Mutating a minibinder against a DjlA domain protein

The target is the co-chaperone DjlA N-terminal domain-containing protein from Cyanophyceae.

Target sequence: MTSDSTRKMIGNWFYRQSLNFKQQPADDVIEYFAKALLIAAKGDRVLSQAERDWVVGLTAAKGGSEQLIEELKNYSADEDVEQVIASHPFSDQGRRTLIYTAIQACGADGEYNEAEKACIRKIAALLKVSEDVVKEIEELCEQEKAQFQKRIKLLYPDGHPLLVEDNNN

Starting binder: SMEEYFDAREEALEEADDAANARIADLREQVKALLAENPNATKTPEYERVFDAMEKAVEARMKIMNAQNDLEDERFEYELAQAQQ

Computed backbone of the complex, before any changes:
Amino acid sequence: MTSDSTRKMIGNWFYRQSLNFKQQPADDVIEYFAKALLIAAKGDRVLSQAERDWVVGLTAAKGGSEQLIEELKNYSADEDVEQVIASHPFSDQGRRTLIYTAIQACGADGEYNEAEKACIRKIAALLKVSEDVVKEIEELCEQEKAQFQKRIKLLYPDGHPLLVEDNNN
Amino acid sequence: SMEEYFDAREEALEEADDAANARIADLREQVKALLAENPNATKTPEYERVFDAMEKAVEARMKIMNAQNDLEDERFEYELAQAQQ
Repeated sequence: MTSDSTRKMIGNWFYRQSLNFKQQPADDVIEYFAKALLIAAKGDRVLSQAERDWVVGLTAAKGGSEQLIEELKNYSADEDVEQVIASHPFSDQGRRTLIYTAIQACGADGEYNEAEKACIRKIAALLKVSEDVVKEIEELCEQEKAQFQKRIKLLYPDGHPLLVEDNNN
Repeated sequence: SMEEYFDAREEALEEADDAANARIADLREQVKALLAENPNATKTPEYERVFDAMEKAVEARMKIMNAQNDLEDERFEYELAQAQQ
């Protein structure tokens, strides 16, 4: 069980590292992000456990409440994404971050494919984020993925038993 | 004292933030209820009024956050001035 002060310390750390924020945003923002991300990752298919684990883990790292974490473990993601967006005003300060994070969530269990790209464009249209901005975000995500792989190779040139590869035993 | 002044303002801003969060939570539930009752509620005057109220509450919360930042800056400048004497 995580106290409120502890979860806020964790969330403040995460937001400082990820976005250079002084502190985590309000709980309602964290909840809307998490639900929108699960809907985006699901699309018209079945939401994989890997995608759910990715979003739930991210939400915990953002300082999400224990109640929210438990809810997300069982959240069906069957709501219309338009209705989820309509139930909370995404300020200009969160629209692009939602798209950026949704692209990462879509790729959590594999490639960011054409069906997921179409889902992202639907969300972007609802958020009034232009196609040009979406393309810039997608390019950034590709660059970050390459830098992440480069970092792991630099830090563990001979591998490590904990790396997500064939070294599970 | 100036310390008491800063502390009182900090407490007042925390209370305002708590009130804003409670207001936003209430309005969110109202919007959710409208959308559950009518999927096309986004085109109704009732939804527009509630959503507008929610946007204003979120803006107020952002203004409170800016005021908290300003208070931190004011306290820092005061403490720096005291240390330079």

Every structure and outcome here is a computed prediction, not a laboratory measurement.

Q: Binder Arg61, in helix 2, lies against target Ala26 and forms a salt bridge with target Asp28. Is Arg61 to His predicted to make the binder stickier?

A: No, less sticky, and its placement becomes uncertain. Histidine is shorter and mostly uncharged, so it probably cannot keep the bridge.

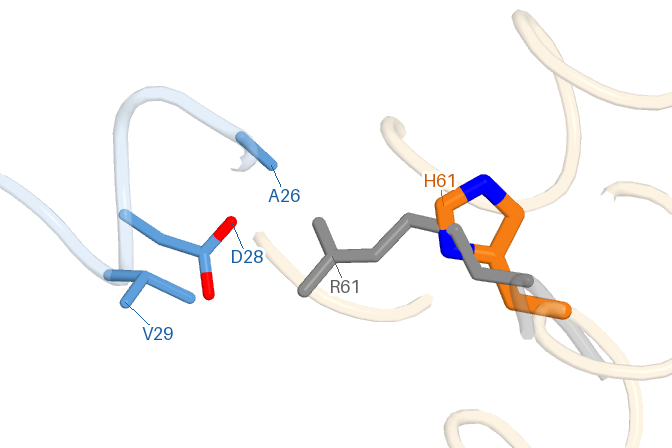
Arg61 to His overlaid on the parent's pose near target Ala26 and Asp28, with the old side chain gray, the new one orange and target residues blue. Only one of the repeated predictions is pictured each time, with dashes for its possible hydrogen bonds; the discussion ignores those that don't recur across predictions.

Q: Binder Ile24, in helix 1, grazes target Asp28. Any binding benefit from Ile24 to Val?

A: Yes, a predicted benefit. Valine makes the same faint contact, while binder Asn69 gains a hydrogen bond to target Gln23 and binder Arg28 leaves target His88. The smaller side chain may let the helices settle differently. This becomes the parent sequence.

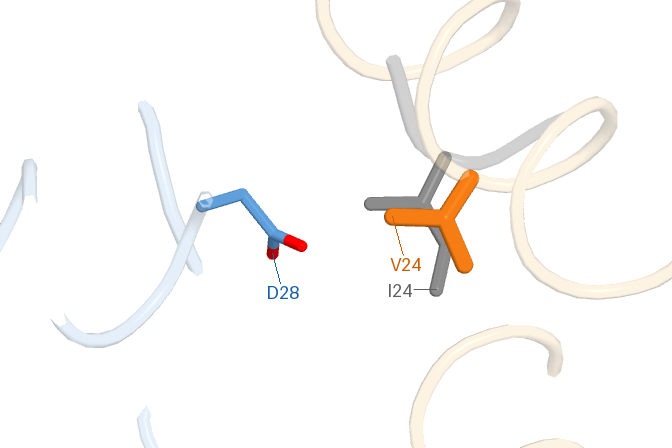
Ile24 to Val beside target Asp28.

Q: Binder Arg28, in helix 1, forms a salt bridge with target Glu31. Does Arg28 to Asn improve or worsen predicted binding?

A: It worsens it. Asparagine hydrogen-bonds to target Glu31, and binder Lys32 takes over the bridge but sits near a like charge, target Lys35. Binder Met65 and Asn69 lose target Gln23, so the cost may lie in this wider rearrangement.

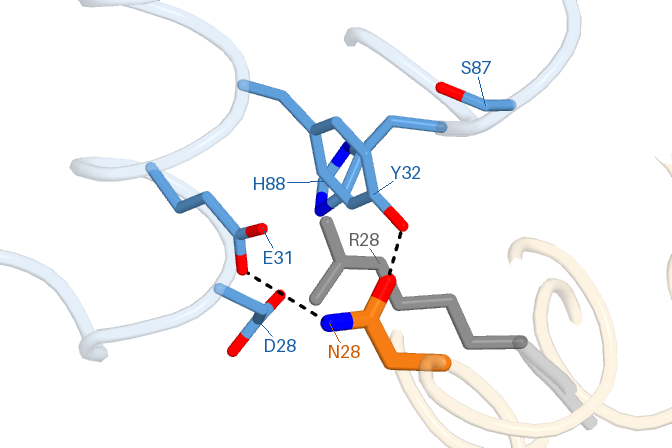
Arg28 to Asn near target Glu31, Tyr32 and Ser87.

Q: Binder Asp52, in helix 2, has no lasting contact with the target. Is the Asp52 to Ala variant a stronger binder than the parent sequence?

A: No, it is predicted to be equivalent. Alanine makes no steady contact either, and is not kept.

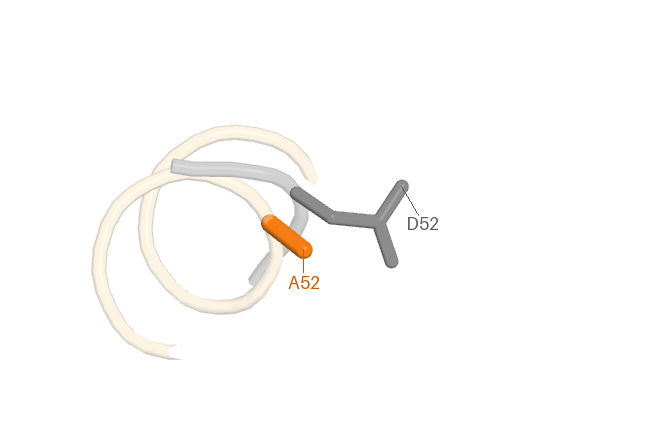
Asp52 to Ala, with no target residue close enough to draw.

Q: Binder Val31 rests on target Ser87, Lys32 brushes that serine, and Phe51 sits against target His88 and Pro89. Does mutating all three to Tyr make the binder stickier?

A: No, far less sticky in the prediction, with no reliable placement. Added bulk may crowd this target loop, though no single mutation can be blamed.

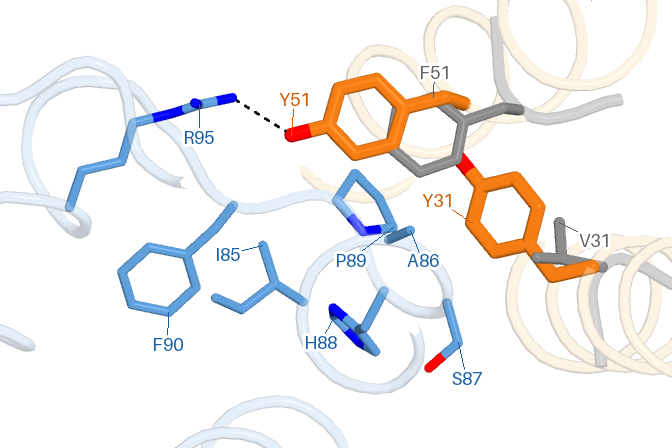
Phe51 to Tyr and Val31 to Tyr near target Ser87, His88 and Pro89.

Q: Binder Val24 skims target Asp28, while in helix 2 Met65 contacts target Gln23 and Asn69 hydrogen-bonds to it. Any benefit from Val24 to Ile, Met65 to Leu and Asn69 to Asp?

A: None. The set is a large predicted liability, and the binding mode is unclear. It undoes the helpful valine and alters both partners of target Gln23, so several causes are plausible.

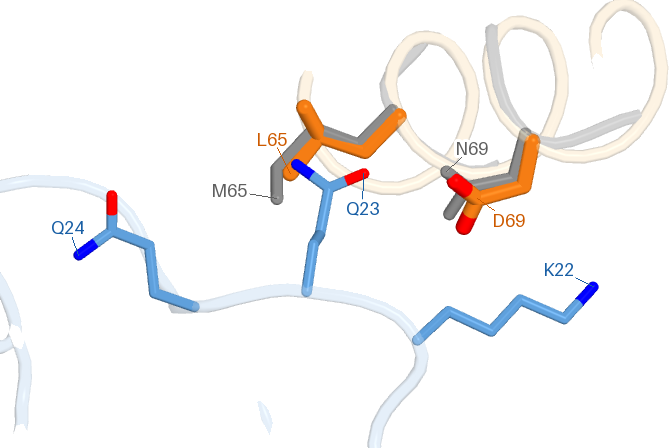
Asn69 to Asp and Met65 to Leu overlaid on the parent's pose near target Lys22 and Gln23.

Q: Binder Pro39, in the loop between the helices, just reaches target Gln83, while Glu59 and Asp73 in helix 2 make no steady contact. Do Pro39 to Lys, Glu59 to Ile and Asp73 to Arg improve or worsen binding?

A: They worsen predicted binding. The new residues add no contacts. Binder Glu55 shifts to target Phe90 and Arg95, but both it and Phe51 leave target Pro89, and binder Arg28 loses its salt bridge. The harm seems indirect.

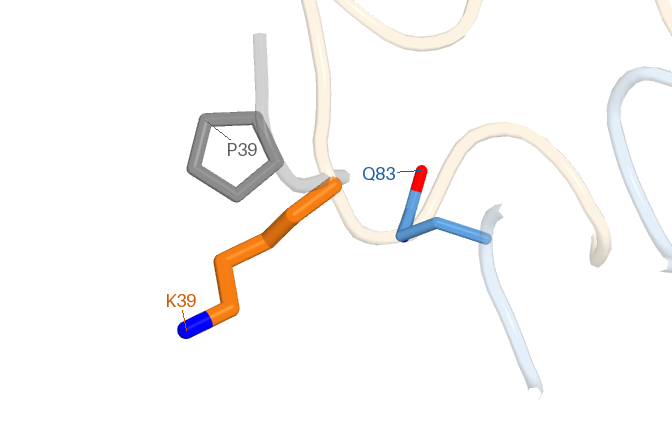
Pro39 to Lys beside target Gln83.

Q: Binder Val31 touches target Ser87, Met65 touches target Gln23, and Gln82 has no stable partner. Does combining Val31 to Ile, Met65 to Leu and Gln82 to Glu give a stronger binder?

A: No, a much weaker one by prediction, without a dependable pose. Reshaping side chains at both ends of the interface may spoil the fit.

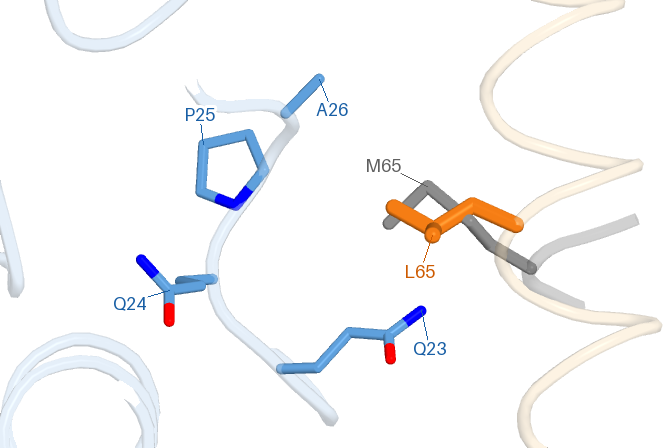
Met65 to Leu near target Gln23, Pro25 and Ala26.

Q: Binder Asn21, in helix 1, lightly touches target Ala26. Does Asn21 to Gln make the binder stickier?

A: No, it is modelled as far less sticky and cannot be placed reliably. Glutamine is just one methylene longer, and the faint original contact does not explain so large a loss.

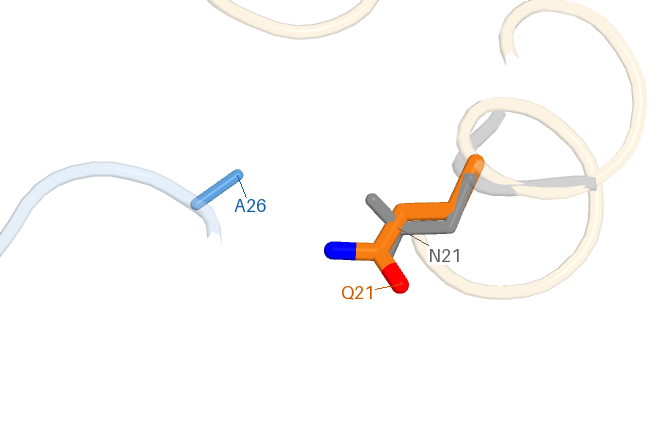
Asn21 to Gln overlaid on the parent's pose beside target Ala26.

Q: Binder Lys32 grazes target Ser87, Phe51 lies against target His88 and Pro89, and Glu55 also meets that proline. Any benefit from Lys32 to Ser, Phe51 to Gln and Glu55 to Leu?

A: None. This design is a major predicted liability. Gln51 keeps target Pro89 and hydrogen-bonds to the backbone of target Ala86, but Leu55 scarcely reaches the proline and Ser32 makes no steady contact. Binder Val31 and Leu35 also leave target Ser87. A new hydrogen bond apparently cannot offset the lost packing.

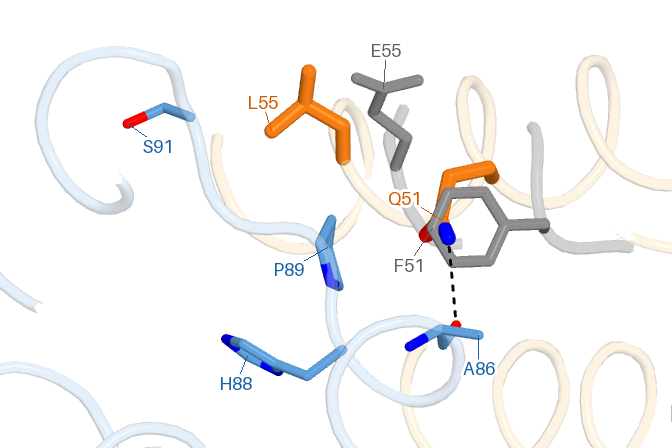
Phe51 to Gln and Glu55 to Leu near target Ala86, His88 and Pro89.

Q: Binder Glu55, in helix 2, leans on target Pro89. Does Glu55 to Lys improve or worsen binding?

A: Neither; it looks neutral in the prediction, and the parent sequence stays. Lysine keeps the contact, which probably relies on the unbranched carbon stem both residues share.

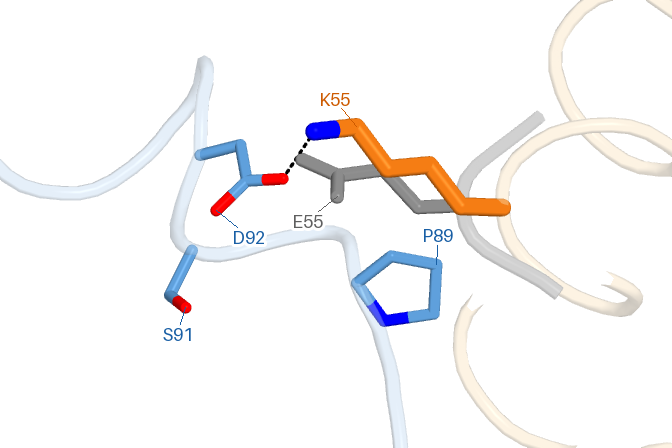
Glu55 to Lys near target Pro89 and Asp92.

Q: Binder Arg28 pairs with target Glu31, while Met65 and Asn69 engage target Gln23. Is the variant with Arg28 to Val, Met65 to Leu and Asn69 to Gln a stronger binder?

A: No, it is predicted to be far weaker, with its position unresolved. Valine can form neither a salt bridge nor a side-chain hydrogen bond. Leu65 again accompanies a large loss, but has not been tried alone.

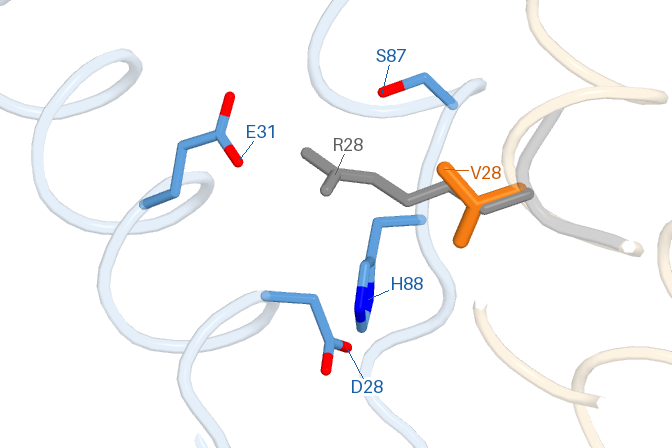
Arg28 to Val overlaid on the parent's pose near target Asp28 and Glu31.

Q: Binder Leu35, in helix 1, covers target Ala86 and Ser87, Phe51 meets target His88 and Pro89, and Asp73 has no steady partner. Do Leu35 to Ala, Phe51 to Tyr and Asp73 to Asn make the binder stickier?

A: No, predicted stickiness falls sharply, and no trustworthy pose emerges. Alanine may leave a gap and tyrosine's hydroxyl may fit poorly, but their effects cannot be separated.

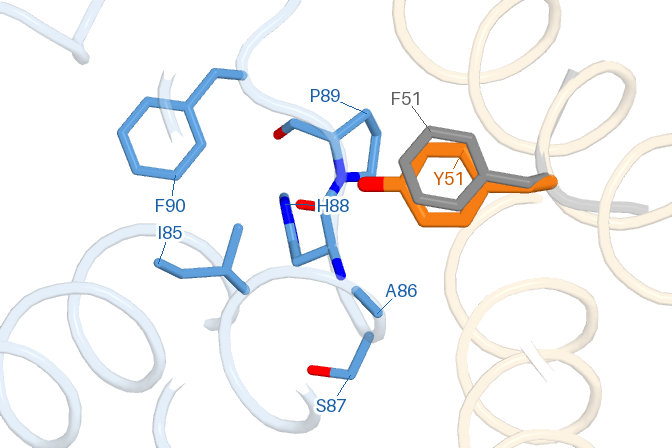
Phe51 to Tyr overlaid on the parent's pose near target His88 and Pro89.

Q: Binder Val31, in helix 1, nestles against target Ser87. Any benefit from Val31 to Ile alone?

A: None. It is a predicted liability. Isoleucine keeps the contact, so the contacts do not explain the loss, though it fits a spot with little spare room, as does the tyrosine design.

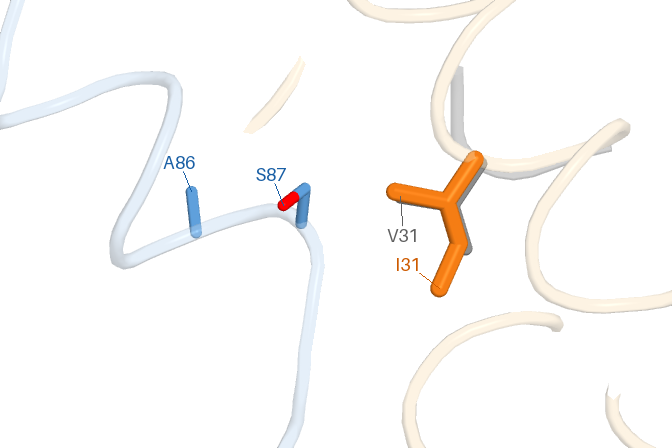
Val31 to Ile beside target Ala86 and Ser87.

Q: Binder Arg28 bridges to target Glu31, Glu55 rests on target Pro89, and Asn69 hydrogen-bonds to target Gln23. Do Arg28 to Asn, Glu55 to Lys and Asn69 to His improve or worsen binding?

A: They improve predicted binding. Asn28 hydrogen-bonds to target Tyr32 and the backbone of target Ser87. Lys55 keeps target Pro89 and adds a salt bridge to target Asp92, and His69 lies against target Lys22. Binder Phe51 gains target Ala86, and Met65 shifts its packing to target Pro25 and Ala26.

Alone, Asn28 hurt and Lys55 was neutral, and neither made these polar contacts. The mutations may work together, but His69 was never tested separately, so the credit goes to the set. This becomes the parent sequence.

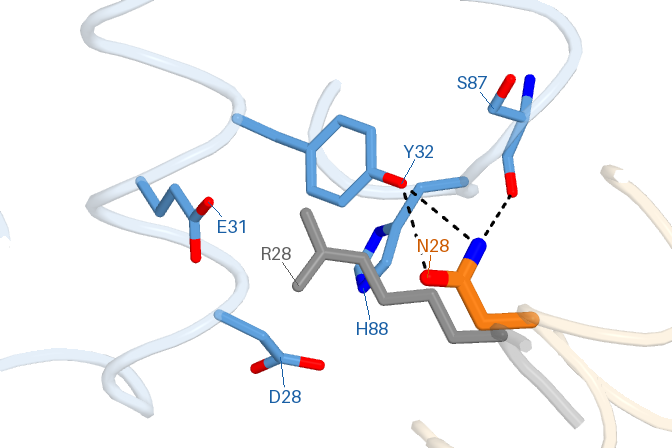
Arg28 to Asn near target Tyr32, Ser87 and His88.

Q: Binder Leu35 still sits against target Ala86 and Ser87. Is the Leu35 to Glu variant a stronger binder than the parent sequence?

A: No, it is computed to be far weaker. The binder adopts a different pose, in which glutamate has no steady target contact. Burying a charge against these small, uncharged residues is probably costly.

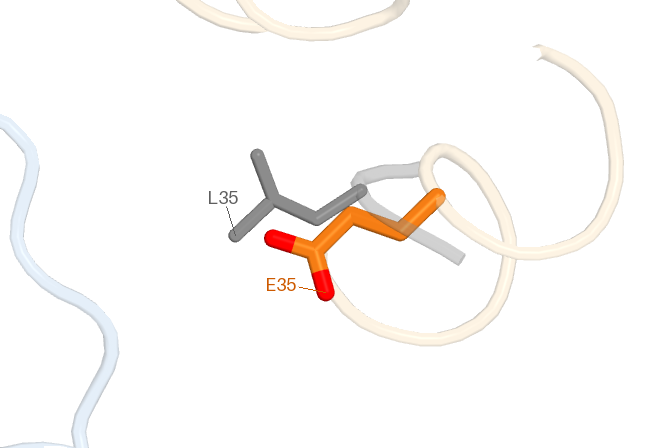
Leu35 to Glu, with the parent laid onto the new pose and no target residue close enough to draw.

The best design carries Ile24 to Val, Arg28 to Asn, Glu55 to Lys and Asn69 to His. It is predicted to bind far better than the starting binder, with a confidently modelled interface.

Final binder: SMEEYFDAREEALEEADDAANARVADLNEQVKALLAENPNATKTPEYERVFDAMKKAVEARMKIMNAQHDLEDERFEYELAQAQQ

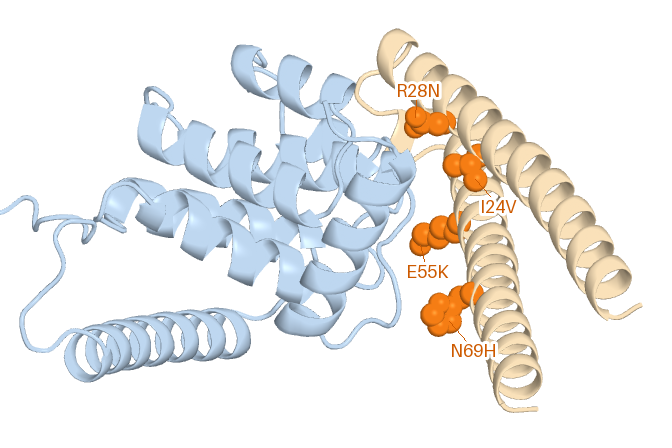
The final complex, with the target pale blue, the binder pale orange and side chains that differ from the start as orange spheres.

The predictions favor close, mostly nonpolar packing around target Ala86 to Pro89. The binder supplies a compact Val31 and a hydrophobic Leu35, with Phe51, Met54 and Val58 around the target proline and Tyr47 hydrogen-bonding to the backbone of target Ala86.

Along target Lys22 to Asp28, they favor a long, positive Arg61 for the aspartate, with small Val24 and Asn21 nearby. The best design also has a flexible Met65 and a hydrogen-bonding Asn66 there. Polar Asn28, positive Lys55 and aromatic His69 are favored as a group.

The predictions argue against extra bulk at binder positions 21 and 31, a negative charge at 35 and histidine at 61. Replacing binder Phe51 or Met65 also looks risky, although those mutations were only tried alongside others.